Engineer: The target is a GRAM domain-containing protein from Gammaproteobacteria, possibly just one domain of it. The binder is a nanobody, and both chains are numbered sequentially.

Target sequence: MESQTIKSTVAAVQNGVARADGKLSLTVSDLSFVPYNTQLGLGPYSIPRGEITKVEKCLGKGGGIMPVTRDALRITLDGGKQFEFILANPEDWLALLTA

Starting nanobody: QVQLVESGGGLVQAGDSLRLSCAASGRTSRLKAVGWFRQALGKEREFVAVINLSDGDTYYTDSVKGRFTISRDNAKNTVYLQMNSLKPEDTAVYYCARGRVYSRELGEDESPYDYWGQGTQVTVSS

In silico complex, binder last:
Amino acid sequence: MESQTIKSTVAAVQNGVARADGKLSLTVSDLSFVPYNTQLGLGPYSIPRGEITKVEKCLGKGGGIMPVTRDALRITLDGGKQFEFILANPEDWLALLTA
Amino acid sequence: QVQLVESGGGLVQAGDSLRLSCAASGRTSRLKAVGWFRQALGKEREFVAVINLSDGDTYYTDSVKGRFTISRDNAKNTVYLQMNSLKPEDTAVYYCARGRVYSRELGEDESPYDYWGQGTQVTVSS
């Protein structure tokens, strides 16, 4: 095993009105999202951490198995591609992703 | 190896302008967040401004809004801080800092920045 999981959480990925619940995991090299329902067409995603250039808070749409907060994070990659994840404790994730 | 070299500091009168430069060398292509911090004698280092080299987004601490402008010249791998209407309370050593990830929510925290310059002194006399 080249990498150990640093942090993981139940999360939802959102894209416009579309949303999928799943597991968001962080290693030293990757941010990964694995949906619980593979038929929703959102994910899995594997995001190299070296490609992340911007992390910001955004609004989550709610629903699913979301934690008590409705905040989401928008992850922007080099080249402009974006992902949005609804998750608990966004400040902890912000700190990890910007470090 | 990444080196950041600040220049442009000096002694000026209140109301004057100065332009600081932060020239970067080395492997910087993935270091898209560039910030300015300052430290006055006897105080903690504080955030001034940050720019995202990818999209040009900027963020400033409240005390410098409207007076300071951060800008970039990507061809020269250089970031500038234009400081207008300088006040004695702007007196400090100014540091540039560079990191991989831009975030407004943590833009005032030093933790995103892995590389720091040695600083340039700005002194504003009344």

Where do they meet?

Analyst: Along the target's strand from Thr53 to Lys57, with neighbouring residues and a helical patch including Leu94, Ala95 and Thr98. The binder's CDR3 runs along that strand, with CDR1 and CDR2 alongside. All structures and outcomes here are model predictions, so experiments might show something different.

Engineer: Assume p.Tyr102Leu+p.Pro112Gly goes into CDR3. Is binding predicted to drop?

Analyst: Yes, sharply. Tyr102 makes backbone hydrogen bonds with target Thr53 and Val55 and rests against Lys54, while Pro112 grazes target Thr98. The variant has no reliable placement. Losing the ring or loosening the loop could be responsible, but the two can't be separated. The starting nanobody remains the working design.

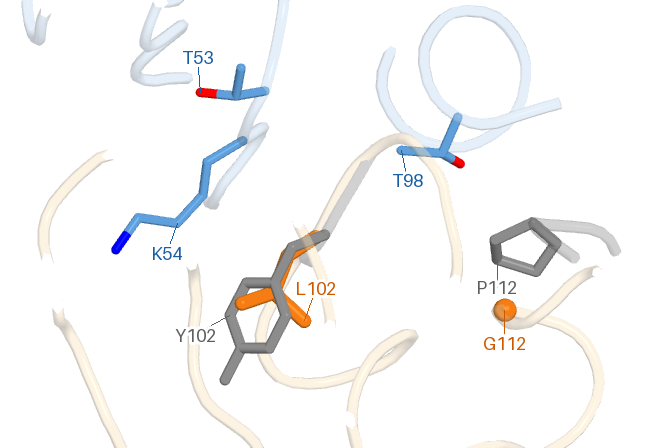
The p.Tyr102Leu+p.Pro112Gly sites with target Thr53, Lys54 and Thr98, showing old side chains in gray, new ones in orange and target residues in blue. Dashes in these pictures mark polar contacts in a single prediction; the discussion ignores those that don't recur across predictions.

Engineer: Is p.Asp55Asn, in CDR2, worth pursuing for binding?

Analyst: No, it's predicted to bind far worse. Asp55 forms a salt bridge with target Lys54, and with asparagine the binding mode becomes uncertain. The shape is similar, so the negative charge probably matters.

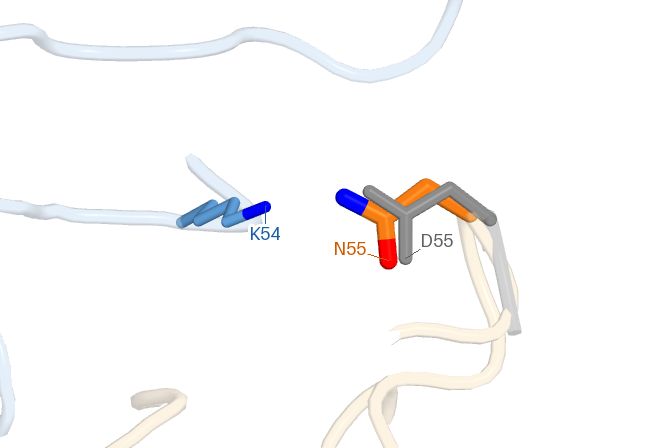
The p.Asp55Asn variant laid onto the earlier design's pose, beside target Lys54.

Engineer: With p.Arg100Ile in CDR3, would the complex be more or less stable?

Analyst: Much less stable, by prediction, and without a dependable pose. Arg100 only brushes target Arg49, Gly50, Ile52 and Thr53, so those contacts hardly explain the loss.

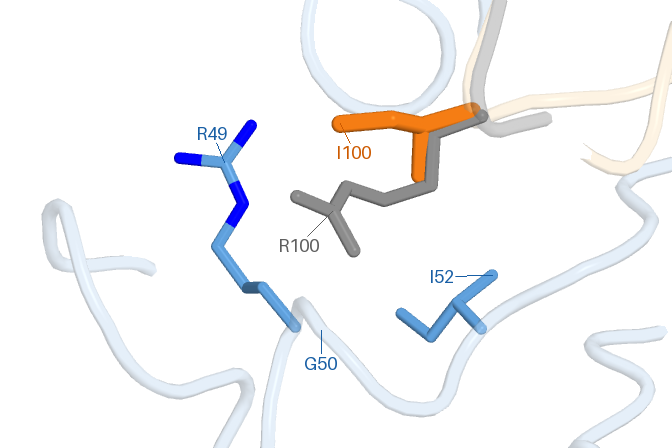
The p.Arg100Ile variant laid onto the earlier design's pose, near target Arg49, Gly50 and Ile52.

Engineer: Imagine a binder differing only by p.Arg30Tyr, in CDR1. How would its affinity compare?

Analyst: Predicted affinity is roughly unchanged. Arg30 hydrogen-bonds to the backbone of target Gly50, whereas tyrosine makes no lasting contact. That bond seems dispensable, but with nothing gained, Arg30 stays.

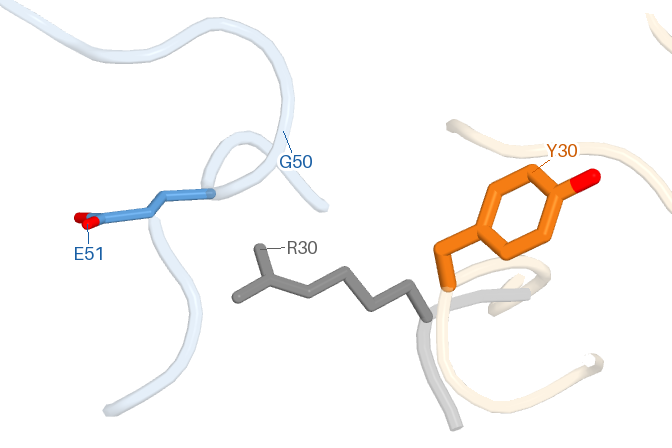
The p.Arg30Tyr site with target Gly50 and Glu51.

Engineer: Does p.Val101Leu, in CDR3, compromise recognition of the target?

Analyst: Yes, severely, the predictions say. Val101 nestles among target Ile52, Thr53, Lys54 and Thr98, but the leucine variant can't be placed with confidence. Both are hydrophobic, so the extra length may be the problem.

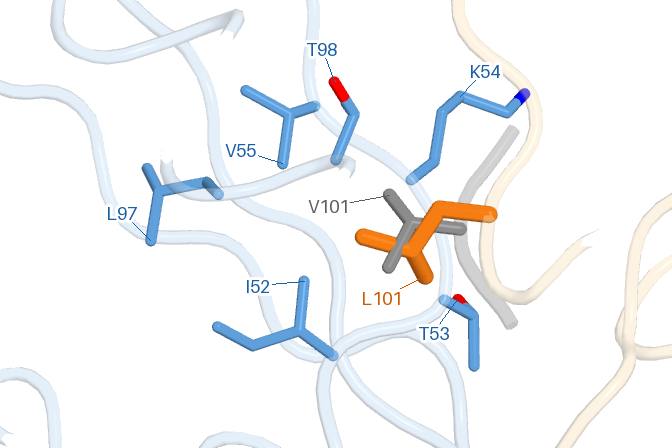
The p.Val101Leu site with target Ile52 through Val55, Leu97 and Thr98.

Engineer: Does p.Leu106Arg, in CDR3, enhance affinity over the working design?

Analyst: Yes, predicted affinity is enhanced. Like leucine, arginine lies against target Leu94, Ala95 and Thr98, and it adds a hydrogen bond to Thr98. Its long stem can cover the helix while its tip bonds, which plausibly outweighs binder Glu105 losing contact with target Glu56. This becomes the working design.

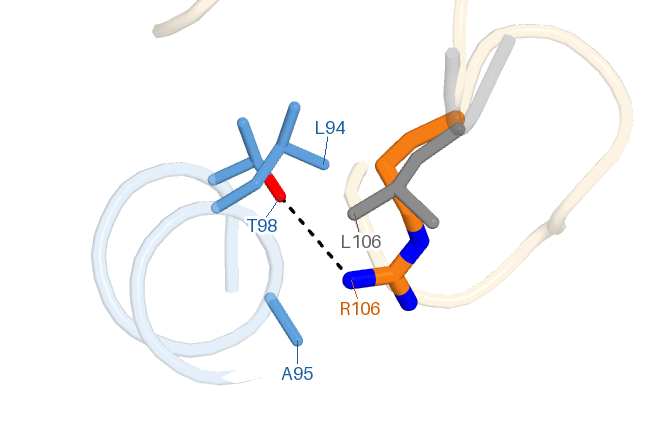
The p.Leu106Arg site with target Leu94, Ala95 and Thr98.

Engineer: Suppose we introduce p.Asn52His+p.Tyr102Phe, in CDR2 and CDR3. Does predicted binding fall?

Analyst: No, it's predicted to rise. Binder Asn52 only skims target Lys54, whereas histidine sits against Thr53 and Lys54 and hydrogen-bonds to Thr53. Phe102 keeps tyrosine's contacts. Binder Arg104 also gains a salt bridge with target Glu56, though binder Asp57 now lies near that same negative charge. Neither substitution can take sole credit, and both are carried forward.

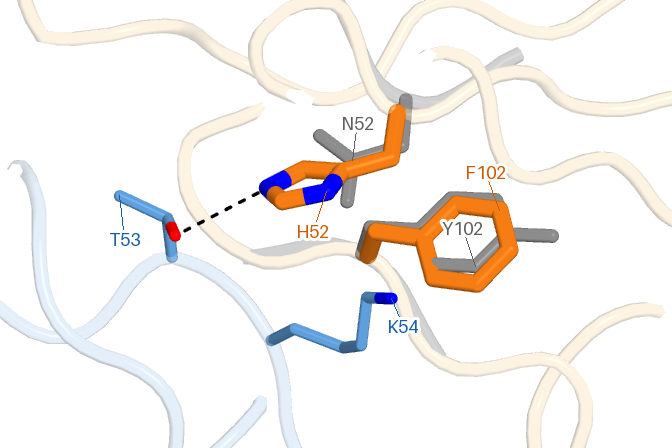
The p.Asn52His+p.Tyr102Phe sites with target Thr53 and Lys54.

Engineer: Is p.Lys32His+p.Phe102Gly, in CDR1 and CDR3, worth taking further?

Analyst: No, modelled binding is far worse. Lys32 leans on target Thr53, and Phe102 pairs with the strand and covers Lys54. With both replaced, no convincing pose emerges. Glycine removes the ring and frees the backbone, but histidine may contribute too.

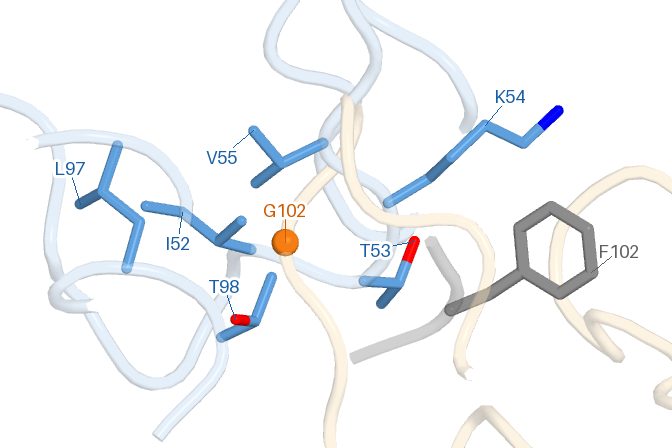
The p.Phe102Gly site, with the variant laid onto the earlier design's pose, near target Ile52 through Val55, Leu97 and Thr98.

Engineer: If p.Gly107Ala went into CDR3, would the complex gain or lose stability?

Analyst: It's predicted to be more stable. Neither residue makes a persistent target contact, and binder Arg106 loses a hydrogen bond to the backbone of target Ala95, so contacts don't explain the gain. Alanine may restrict the loop's flexibility. It joins the working design.

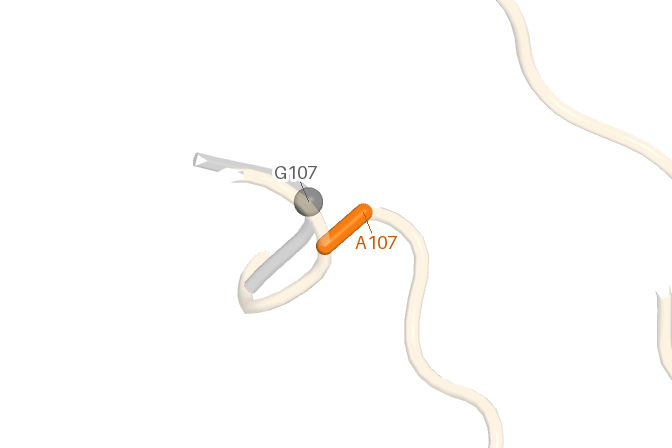
The p.Gly107Ala site, with no target residue close enough to be drawn.

Engineer: Picture the working design with only p.Phe102Gln changed. How does affinity compare?

Analyst: It's expected to be much lower. Glutamine keeps the backbone bonds to target Thr53 and Val55 but loses the packing against Lys54. Binder His52 gains a bond to Thr53's backbone, yet Arg104 loses its bridge to target Glu56 and Arg106 its packing against target Thr98. Strand pairing alone seems insufficient, and a ring against lysine's hydrocarbon stem probably steadies the loop.

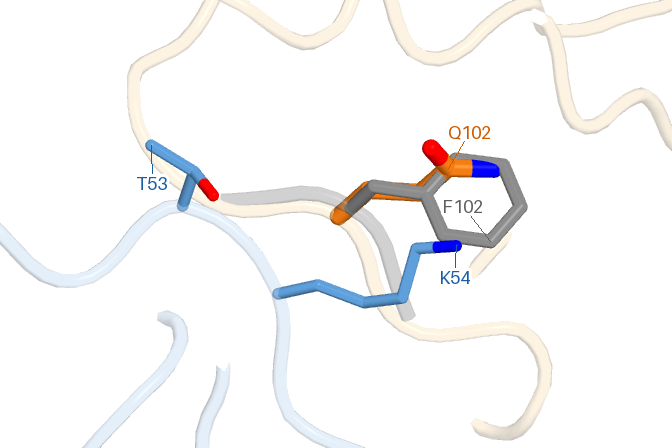
The p.Phe102Gln site with target Thr53 and Lys54.

Engineer: Does p.Arg104Asn, in CDR3, impair recognition?

Analyst: Yes, predicted recognition suffers greatly, and the pose is left in doubt. Arg104 forms the salt bridge with target Glu56. Asparagine is short and neutral, so it likely lacks both the reach and the attraction.

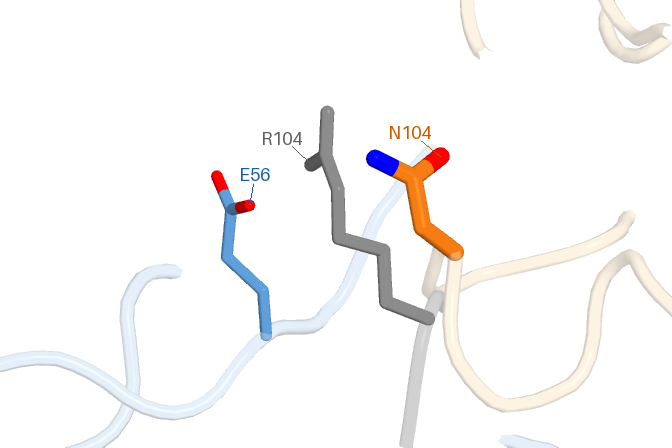
The p.Arg104Asn site with target Glu56.

Engineer: Does p.Val101Leu+p.Phe102Tyr improve on the working design's affinity?

Analyst: No, predicted affinity is greatly diminished. Leucine keeps valine's contacts with target Ile52, Val55 and Thr98 but loses Thr53 and Lys54, while tyrosine matches phenylalanine's contacts. Binder Arg104's salt bridge and Arg106's hydrogen bond to target Thr98 also go. Leucine is the likelier cause, given its effect alone earlier, though this round doesn't isolate it.

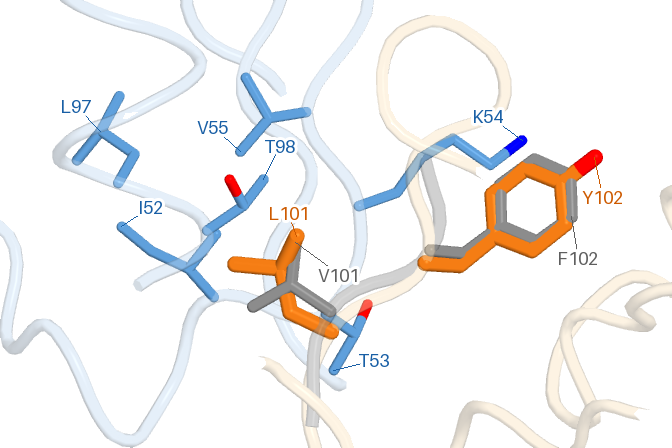
The p.Val101Leu+p.Phe102Tyr sites with target Ile52 through Val55, Leu97 and Thr98.

Engineer: Assume p.Val101Gln is introduced. Is binding predicted to weaken?

Analyst: Yes, by a wide margin. Glutamine hydrogen-bonds to the backbones of target Ile52 and Leu97 and still touches Ile52 and Thr53, but gives up valine's packing with Lys54, Val55 and Thr98. Together with leucine, this suggests that a compact fit counts for more here than added hydrogen bonds.

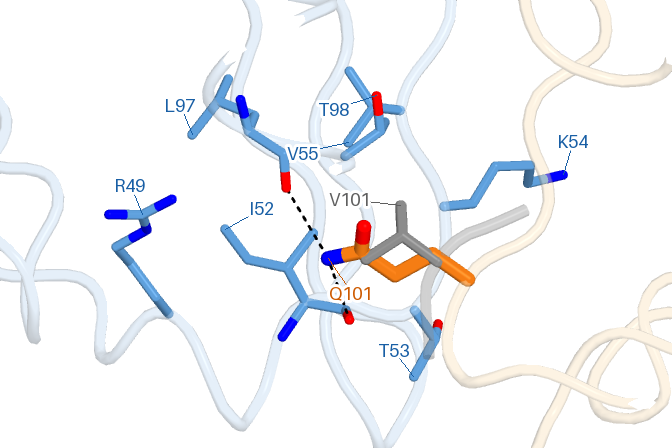
The p.Val101Gln site with target Arg49, Ile52 through Val55, Leu97 and Thr98.

Engineer: Does p.His52Tyr merit pursuing for binding?

Analyst: No, it's computed to bind far worse, with no trustworthy placement. Binder His52 hydrogen-bonds to target Thr53 and fits against Thr53 and Lys54. Tyrosine may be too bulky, and its hydroxyl lies farther out than histidine's nitrogens.

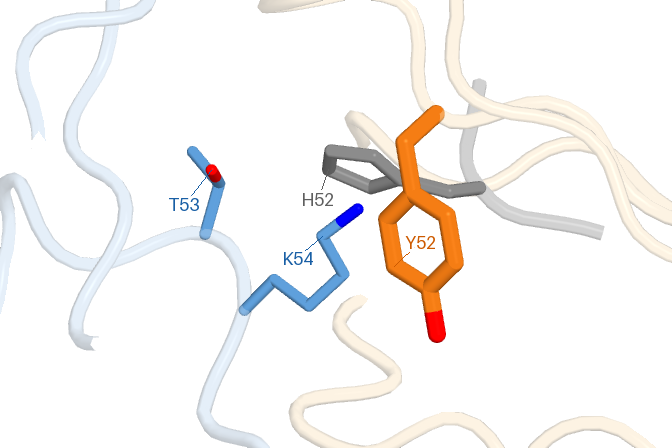
The p.His52Tyr site with target Thr53 and Lys54.

Engineer: Would p.Lys32Tyr make the complex more or less stable?

Analyst: Far less stable, according to the prediction. Lys32 rests against target Thr53, while the tyrosine variant has no well-defined binding mode. A rigid, neutral ring may be a poor substitute for a flexible, charged chain.

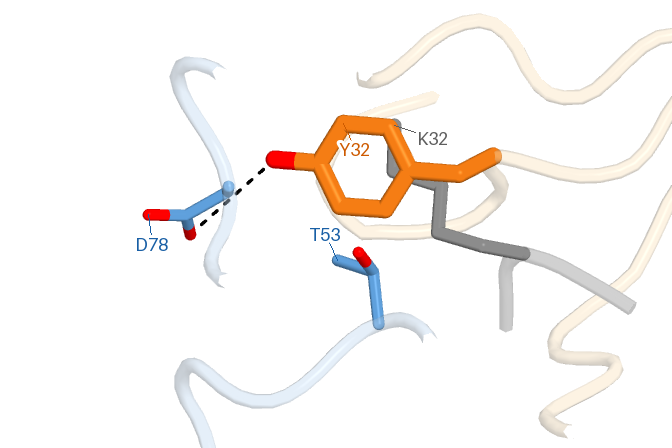
The p.Lys32Tyr site with target Thr53 and Asp78.

Engineer: Imagine p.Lys32Asn as the only difference from the working design. Where would affinity stand?

Analyst: Far lower in the model, and the pose is again uncertain. Since a small replacement fares poorly too, bulk alone seems an unlikely explanation. Lysine's reach or charge may matter, though its contact with target Thr53 doesn't settle which.

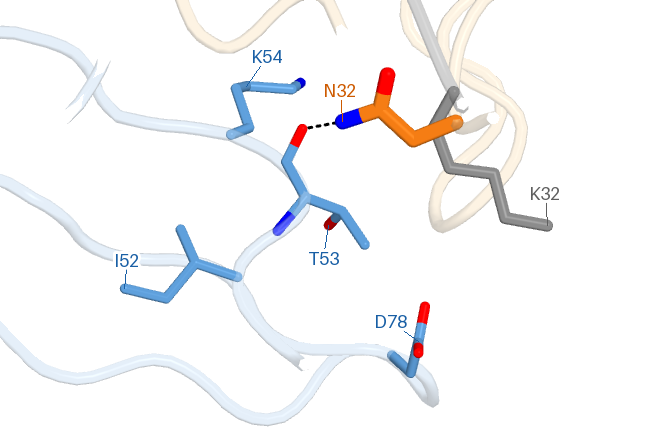
The p.Lys32Asn site with target Ile52, Thr53, Lys54 and Asp78.

Engineer: Does p.Asp55Asn+p.Pro112Arg compromise recognition?

Analyst: Yes, it's predicted to be badly compromised. Asn55 makes no sustained contact where aspartate bridges to target Lys54, and Arg112 only grazes target Thr98, which proline sits against in the working design. Binder Asp57 is no longer close to target Glu56, but Arg104's bridge to it is lost too. The earlier result for p.Asp55Asn alone suggests it could account for the drop, leaving arginine's share unknown.

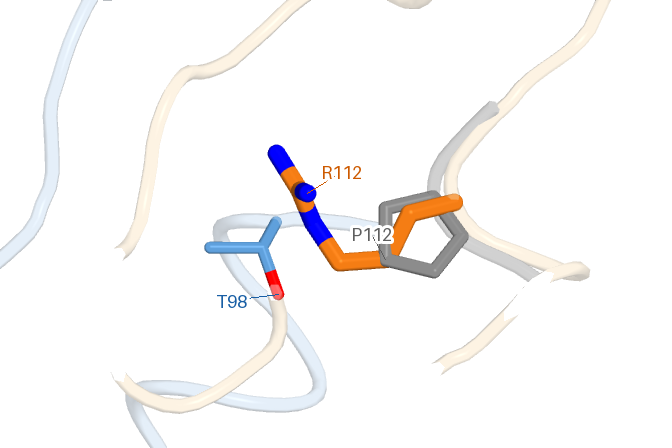
The p.Asp55Asn+p.Pro112Arg sites with target Thr98.

Engineer: Which design comes out best overall?

Analyst: The one carrying p.Asn52His+p.Tyr102Phe+p.Leu106Arg+p.Gly107Ala. It's predicted to bind far better than the starting nanobody, with a confidently modelled interface.

Final sequence: QVQLVESGGGLVQAGDSLRLSCAASGRTSRLKAVGWFRQALGKEREFVAVIHLSDGDTYYTDSVKGRFTISRDNAKNTVYLQMNSLKPEDTAVYYCARGRVFSRERAEDESPYDYWGQGTQVTVSS

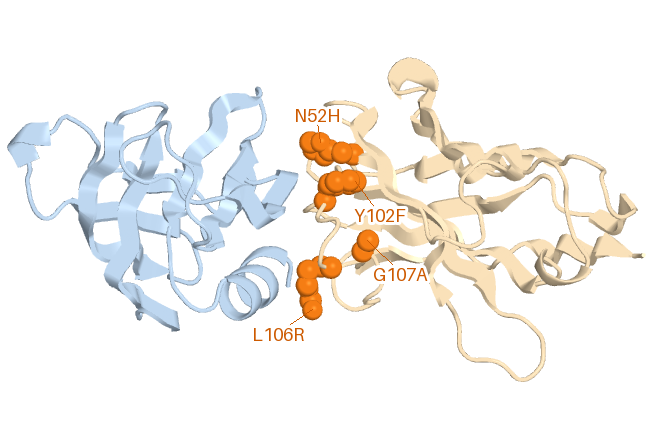
The whole final complex, with the target in pale blue, the binder in pale orange and side chains that differ from the start as orange spheres.

Engineer: So what does this target want from a binder?

Analyst: The predictions favor a CDR3 that pairs with the target's strand, with Phe102, Ser103 and Glu105 bonding to its backbone. Binder position 101 suits compact valine, and 102 an aromatic ring against target Lys54. Charges should be complementary, with binder Asp55 and Asp57 facing target Lys54, and binder Arg104 facing target Glu56. Arginine at binder position 106 offers both packing and a hydrogen bond at the target's helix, and alanine is favored over glycine at 107.

Around that core, the favored binder keeps Lys32 and His52 against target Thr53, and Arg100, which in the final model bonds to target Arg49's backbone despite their shared charge. Position 30 looks tolerant, and Pro112 is never changed alone. The predictions argue against lengthening the side chain at 101, removing the ring at 102, putting tyrosine at 52, or neutralizing 32, 55, 100 or 104.